Engineer: How does a binder grip an exposed strand that mixes greasy side chains with arginines and has backbone groups needing hydrogen-bond partners? That is the problem posed by the DUF5655 domain-containing protein from Sphaerisporangium.

The target: MTGSISPDRQEGGGKADMAVTSDVVSQSTAAYYGTLLGGLNDGLRKHGIRGLVVRVIRLRLLFDDLGIPGYVSPELEVRGADNRLRATVTIVTGKSEPAYCVRPAGDAPQFLFPVEEGREALAYLVGTARDWQAAR

The starting minibinder: SNRANRPERLALDVIIRTGRDDDGRIVRPYRLILKMVTPAGETTLLVLDVPDEELDRALARLREKVAGDPDLAEDMEILIRMLRRYLRKLDAEE

A model of the two together, with the target as the first chain:
């Protein structure tokens, strides 16, 4: 673990003044990210780990504007048997390949796994889930 | 029109979080943020967090919030119509 990575995925250098677009992605990008998280969730389900892929849509409705939806990167919520949120997974992109960004609950550091390393991301989450249960 | 030049208008920000639970049921809570928009900026009038099945009740509360101002009430009806149109499109995509 070399550092903390915030899932602020917008090209918000200019402070778009209203900041309303700082975390918006295209619909196709959100759908692609959802597919990636869905694959990871399928793996979690096979190991009996509860996950929920959540799509987030933001609308701004004005009397004279049709309101173009803003799509936020989806999230995979990973929960323990007690239904407590244990980790959140998002997709982050730098200048190259997208990666799973695993944010464990609490103050634990974030972990990045390139999407080609989905098996490693899954193994990490499965291993962490066993620790949740062992810790009681 | 005089309506287009009014200094006080409404905006409605809606955050929709949608997913499917383990039983395949759609979970779709809303955050509704009603704002007054003026040349000086925006002021939040009401924030409601409701599950999908409570949406109609939440919209009624938004209407009540501005019922005393006929111009704002008209804005509200436009905003609600726009929201329902979008939600119909979202439902059709399934």
């Amino acid at each position: 673990m070399t550092g903390s990575i915030s899932p602020d995925r917008q090209e918000g250098g200019g402070k778009a003044d209203m900041a309303v677009t700082s975390d918006v992605v295209s619909q196709s990008t959100a759908a692609y990210y959802g597919t990636l998280l869905g694959g990871l969730n399928d793996g979690l389900r096979k190991h009996g780990i509860r996950g929920l892929v959540v799509r987030v849509i933001r609308l701004r409705l004005l009397f004279d504007d049709l309101g173009i939806p803003g799509y936020v990167s989806p999230e995979l919520e990973v929960r323990g048997a007690d239904n407590r949120l244990r980790a959140t997974v998002t997709i982050v992109t730098g200048k190259s390949e997208p990666a799973y960004c695993v944010r464990p609950a609490g103050d634990a550091p974030q972990f990045l796994f390139p999407v080609e390393e989905g098996r490693e991301a899954l193994a990490y989450l499965v291993g962490t889930a066993r620790d949740w249960q062992a810790a009681r | 029109s005089n309506r287009a030049n009014r200094p006080e208008r409404l905006a409605l920000d809606v955050i929709i979080r949608t997913g499917r639970d383990d039983d395949g049921r759609i979970v779709r809570p809303y955050r509704l943020i009603l704002k007054m928009v003026t040349p000086a900026g925006e002021t939040t009038l009401l924030v409601l967090d409701v599950p999908d099945e409570e949406l109609d009740r939440a919209l009624a509360r938004l209407r009540e919030k501005v019922a005393g101002d006929p111009d704002l009430a008209e804005d509200m009806e436009i905003l609600i119509r726009m929201l329902r149109r979008y939600l119909r499109k979202l439902d059709a995509e399934e």

Analyst: Every structure here is predicted, and every binding outcome is computed from those structures rather than measured. The binder's first strand pairs with target residues Arg55 to Leu61, while its second helix covers target Ile57, Leu59 and Leu61. Each variant is compared with the template, the best design so far.

Engineer: What do Leu10→Gln, Leu12→Trp and Asp13→Asn do together in the binder's first strand?

Analyst: Predicted binding is greatly reduced. The backbone bond to target Leu61 passes from binder position 12 to Gln10, while Trp12 pairs with target Leu59, suggesting a slipped strand register. Asn13 also loses the aspartate's salt bridge to target Arg60.

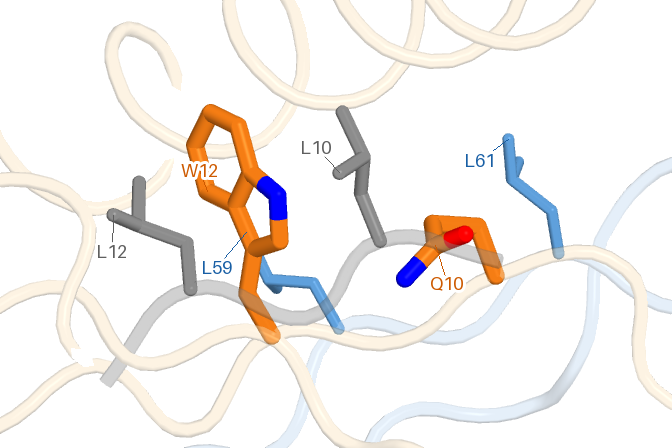
Leu12→Trp and Leu10→Gln near target Leu59 and Leu61, with the old binder laid onto the new pose, old side chains gray, new ones orange and target residues blue. These views use one predicted model apiece and draw its polar contacts as dashes; some don't hold up in repeat predictions, and the text doesn't count them.

Engineer: And Arg9→Leu, Leu10→Arg and Asp13→Ser?

Analyst: They are predicted to diminish binding sharply. Leu9 still meets target Phe63, but Arg10 finds no steady partner, and Ser13 touches target Arg60 without pairing charges. The binder shifts, and its Leu12, Val14 and Thr18 lose side-chain contacts. No single mutation can be blamed.

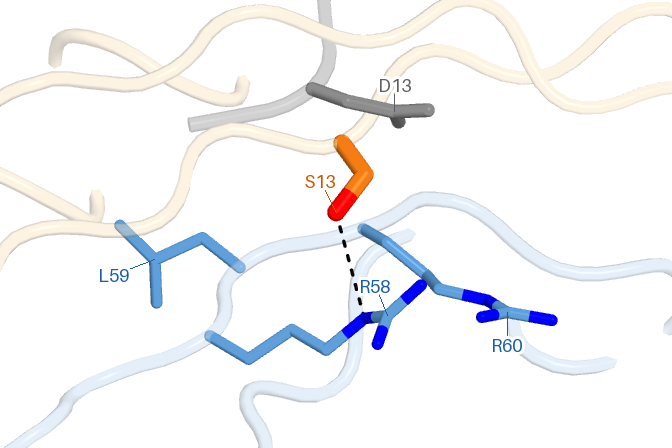
Asp13→Ser beside target Arg58, Leu59 and Arg60.

Engineer: What about Arg3→Leu, Val37→Ile and Asp75→Glu?

Analyst: Predicted binding is essentially unchanged. Leu3 and Glu75 settle against target Phe63, while Ile37 only grazes the target. Extra contact at this loop apparently adds little.

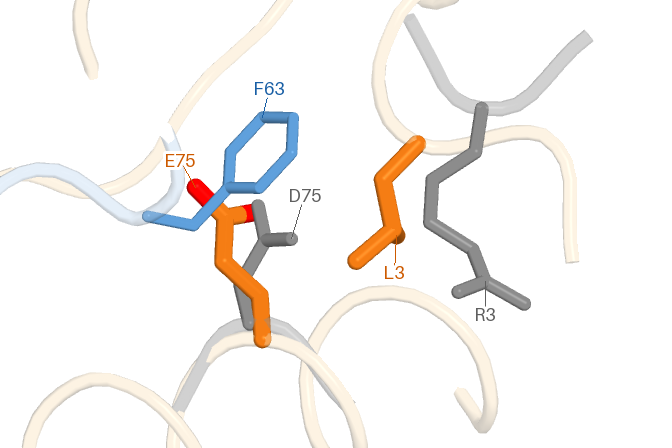
Asp75→Glu and Arg3→Leu near target Phe63, with the old binder laid onto the new pose.

Engineer: How does Ile16→Phe fare, within the paired strand?

Analyst: Predicted binding is reduced. The backbone bond to target Ile57 survives, but the side chain trades target Leu59 for Ile57. Binder Val14 loses its packing with Leu59, and binder Leu90 with Ile57, so the ring may disturb its neighbours.

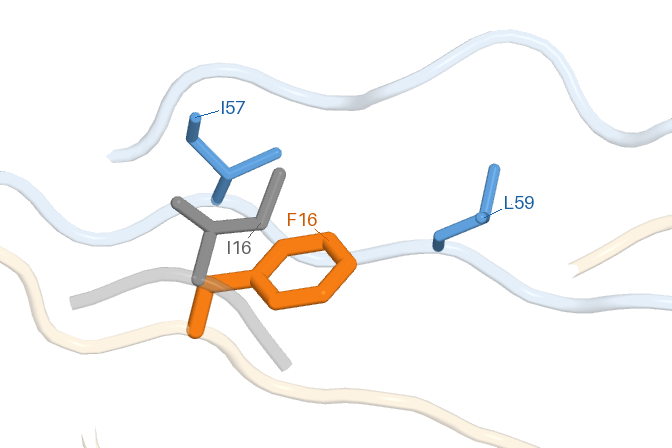
Ile16→Phe beside target Ile57 and Leu59.

Engineer: Suppose we combine Arg9→Tyr, Leu12→Gln and Val37→Tyr?

Analyst: That is predicted to diminish binding greatly. Tyr9 gives up target Phe63, Tyr37 only brushes target Arg58, and the pose moves. Gln12 keeps the backbone bond to target Leu61 but loses the side-chain packing, plausibly because a polar amide suits that greasy neighbour poorly.

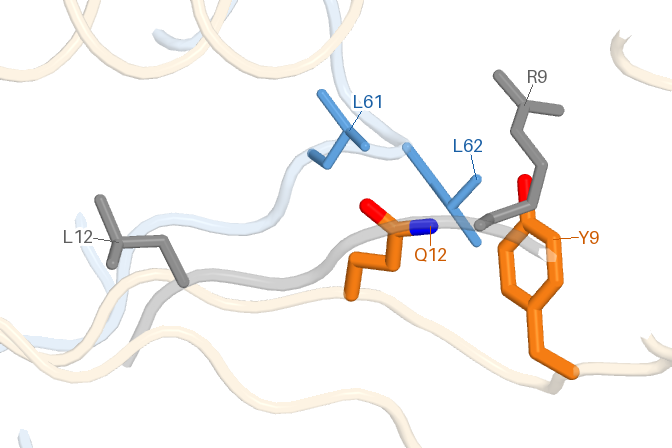
Leu12→Gln and Arg9→Tyr near target Leu61 and Leu62, with the old binder laid onto the new pose.

Engineer: What comes of Ala11→Leu, Ile16→Met and Leu90→Ala?

Analyst: The trio has reduced predicted binding. Leu11 gains contact with target Arg60 and Leu62, and Met16 reaches target Ile57 and Leu59. However, the short Ala90 no longer reaches Ile57, and binder Val14 and Leu83 lose hydrophobic contacts.

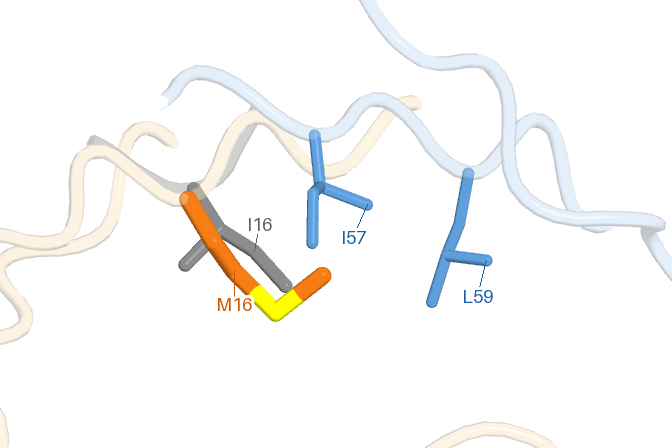
Ile16→Met, one of the combined mutations, beside target Ile57 and Leu59.

Engineer: And Ile16→Met alone?

Analyst: It too is predicted to diminish binding. Like phenylalanine, methionine here keeps the backbone bond but swaps target Leu59 for Ile57, and binder Val14 and Thr18 lose packing. Isoleucine's branch at the beta carbon favors strands, which may explain why hydrophobicity alone falls short.

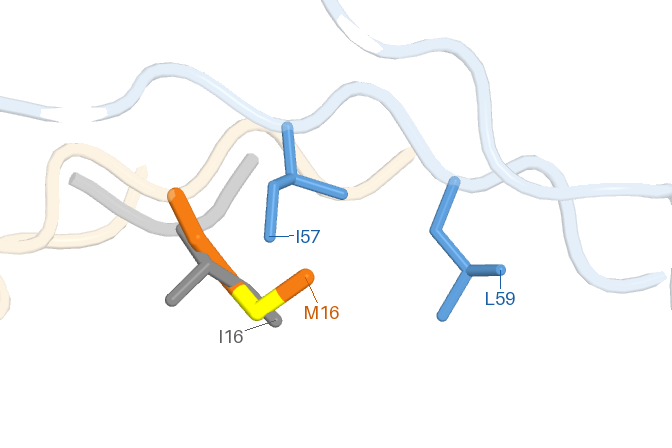
Ile16→Met on its own, beside target Ile57 and Leu59.

Engineer: What does Leu10→Val do?

Analyst: Predicted binding is improved, and this becomes the template. The contacts don't explain it: leucine skims target Leu62 and Phe63, and valine only Leu62. Valine's preference for strands may steady the binder's pairing edge.

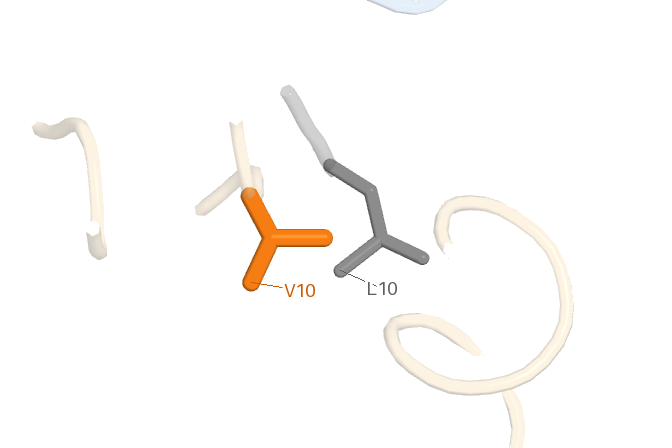
Leu10→Val, with no target residue close enough to be drawn.

Engineer: How about Asp22→Leu, in a binder loop?

Analyst: It is predicted to diminish binding. In the template, the aspartate forms a salt bridge with target Arg45, whereas leucine merely brushes target Arg50. An acid probably suits this positively charged corner better.

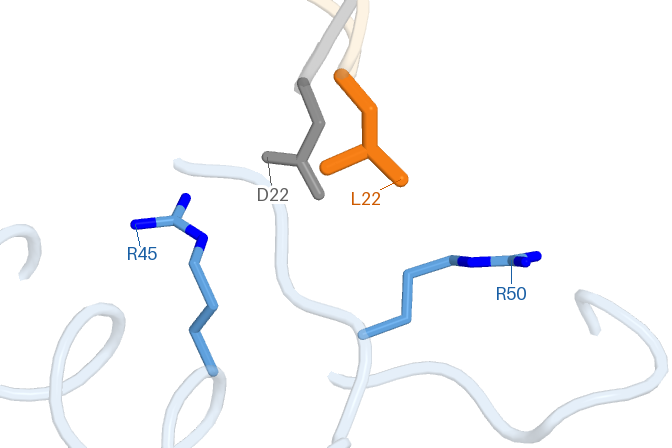
Asp22→Leu near target Arg45 and Arg50.

Engineer: What happens with Leu12→Phe?

Analyst: Predicted binding is drastically reduced, and the binder can no longer be placed reliably. Leucine supplies both a backbone bond and side-chain packing to target Leu61. Taken with the tryptophan and glutamine variants, this suggests a need for hydrophobicity of limited bulk.

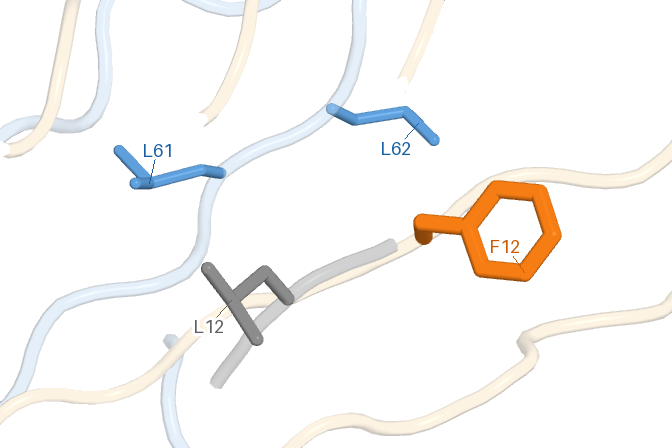
Leu12→Phe near target Leu61 and Leu62, with the variant laid onto the template's pose.

Engineer: And Leu90→Ile, in the second helix?

Analyst: That mutation is predicted to diminish binding. Like alanine earlier, isoleucine fails to keep leucine's contact with target Ile57, and binder Tyr86 loses it too. Leucine branches farther from the backbone, which may provide the necessary reach.

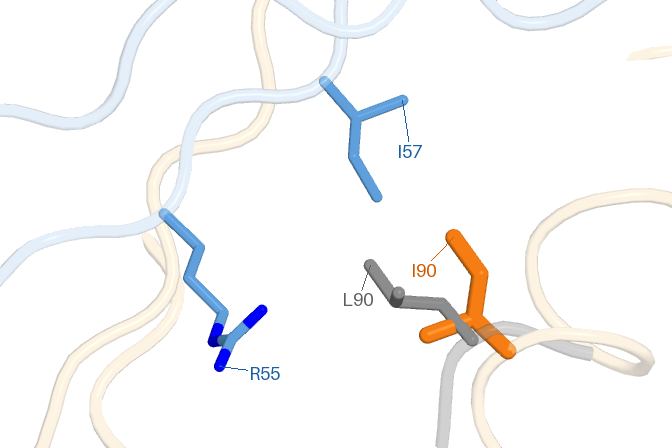
Leu90→Ile near target Arg55 and Ile57.

Engineer: What about Ile16→Gly, Gly19→Ala and Asp21→Asn?

Analyst: Predicted binding is much reduced. Ala19 gains packing with target Leu52 and Val54, while Asn21 loses a faint contact with Leu52. Gly16 retains the backbone bond to target Ile57, so the contacts explain little. Glycine's flexibility could loosen the strand, though this variant doesn't isolate it.

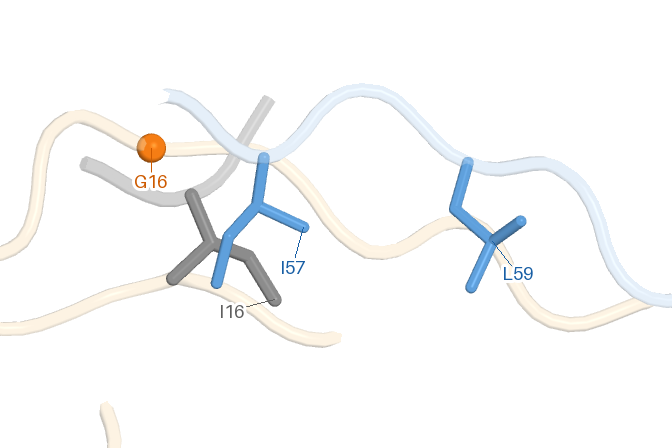
Ile16→Gly beside target Ile57 and Leu59.

Engineer: How does Tyr86→His fare in the second helix?

Analyst: With histidine, predicted binding is reduced. Tyrosine spans target Ile57, Leu59 and Pro69, but the smaller ring keeps only Leu59, and the binder shifts. A new hydrogen bond to the backbone of target Leu66 apparently cannot replace that coverage.

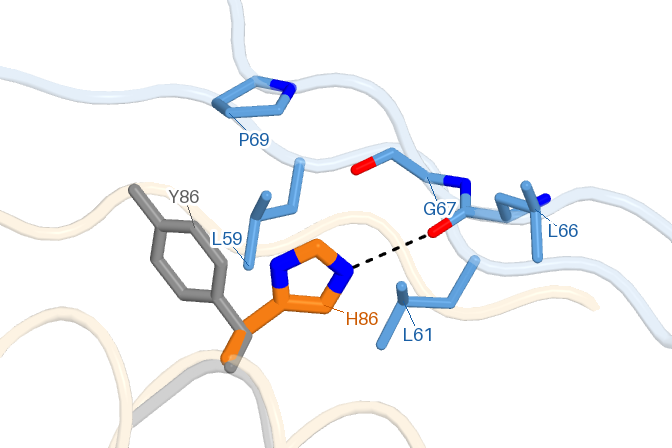
Tyr86→His near target Leu59, Leu66 and Pro69, with the old binder laid onto the new pose.

Engineer: And Arg3→Ile, Ala11→Lys and Met82→Arg?

Analyst: Together they are predicted to boost binding, and all three enter the template. Ile3 has no steady contact, while Lys11 lies against target Leu62. Arg82 exchanges methionine's packing with target Leu61 and Leu66 for hydrogen bonds to the backbone of target Leu62, Phe63 and Asp65. Arginine's several donors suit a loop's exposed carbonyls, but credit belongs to the set. The gain comes despite lost salt bridges from binder Asp13 to target Arg60 and binder Arg17 to target Glu77.

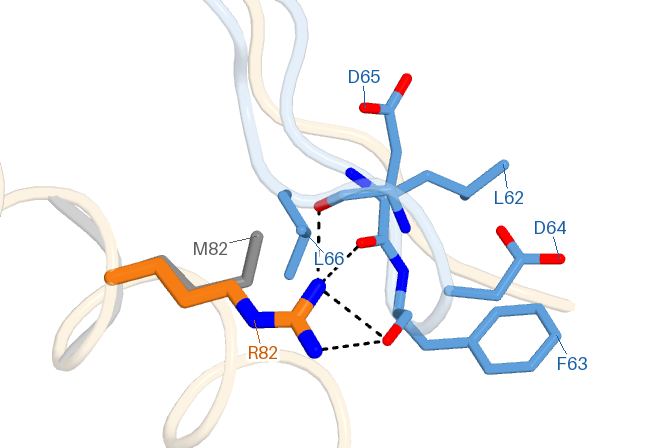
Met82→Arg beside target Leu62, Phe63 and Asp65, with the old binder laid onto the new pose.

Engineer: What does Asp75→Glu do by itself?

Analyst: It leaves predicted binding about the same. The longer side chain reaches target Phe63 more fully, and binder Ile78 joins it, again without evident benefit. The template keeps aspartate.

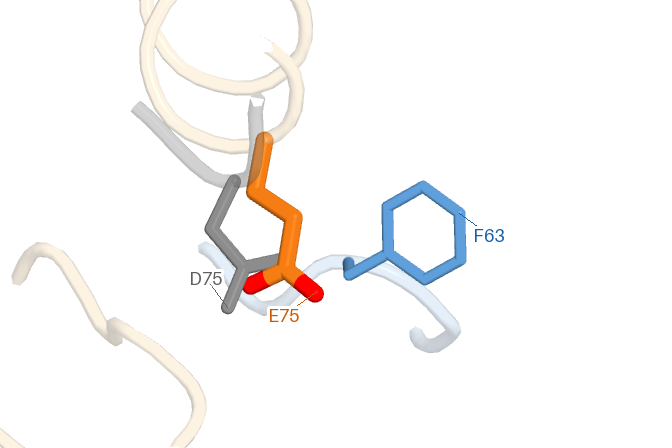
Asp75→Glu beside target Phe63.

Engineer: What about Leu12→Phe, Arg31→Tyr and Leu79→Tyr?

Analyst: Predicted binding is severely reduced, with no dependable placement of the binder. In the template, Arg31 bonds to target Gln10 and Asp17, Leu79 rests against target Leu61 and Leu62, and Leu12 holds Leu61. Phe12 alone had a similar effect on the earlier template, so the tyrosines cannot be judged.

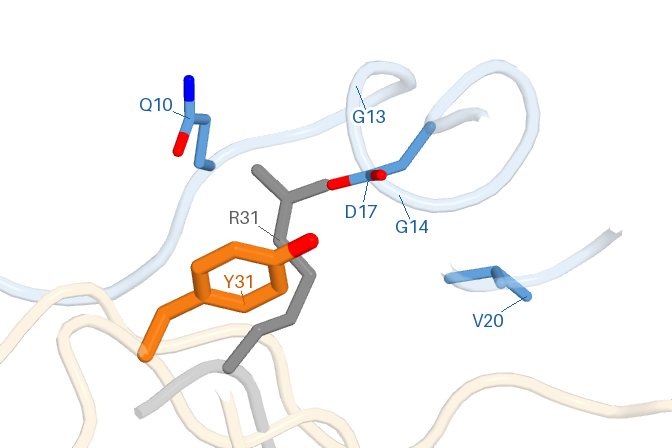
Arg31→Tyr near target Gln10, Asp17 and Val20, with the variant laid onto the template's pose.

Engineer: And Tyr86→Phe?

Analyst: Removing the hydroxyl is predicted to diminish binding. The ring still covers target Ile57, Leu59 and Pro69, so its own contacts don't explain the result. Binder Ile16 does lose target Leu59, hinting at subtle repacking, while binder Arg17 regains its salt bridge to target Glu77.

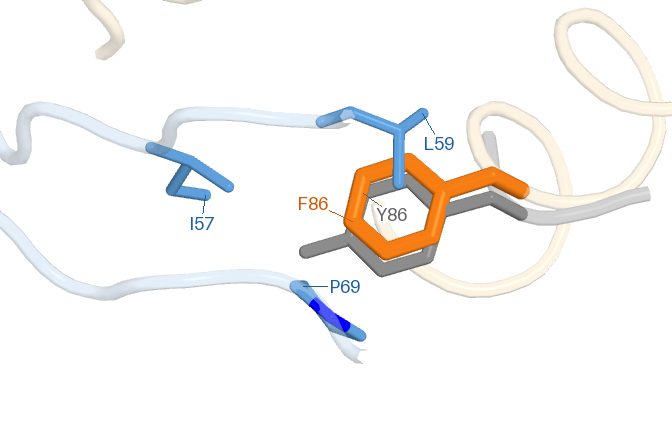
Tyr86→Phe beside target Ile57, Leu59 and Pro69.

Engineer: Which design is best overall, and what does this target want?

Analyst: The best carries Arg3→Ile, Leu10→Val, Ala11→Lys and Met82→Arg. Its predicted binding is improved over the start, and its interface is modelled with confidence.

Its sequence: SNIANRPERVKLDVIIRTGRDDDGRIVRPYRLILKMVTPAGETTLLVLDVPDEELDRALARLREKVAGDPDLAEDMEILIRRLRRYLRKLDAEE

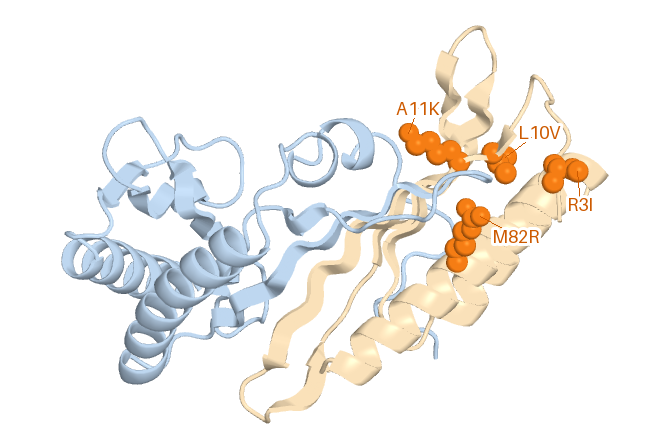
The whole final complex, with the target pale blue, the binder pale orange and side chains that differ from the start as orange spheres.

Analyst: The predictions favor a strand whose Leu12, Val14, Ile16 and Thr18 pair with the backbone of target Leu61, Leu59, Ile57 and Arg55, respectively. They prefer leucine at binder position 12 and beta-branched residues at 10 and 16. From the helix, Leu79, Tyr86 and Leu90 cover the target's hydrophobic side chains, and even close substitutes at 86 and 90 fare worse.

Around that core, they favor an acid at binder position 22 facing target Arg45, and Arg82 bonding to the loop backbone, though Arg82 appears only alongside Ile3 and Lys11. They argue against aromatics at binder positions 12 and 16, flexible residues at 16, and counting on extra contact with target Phe63.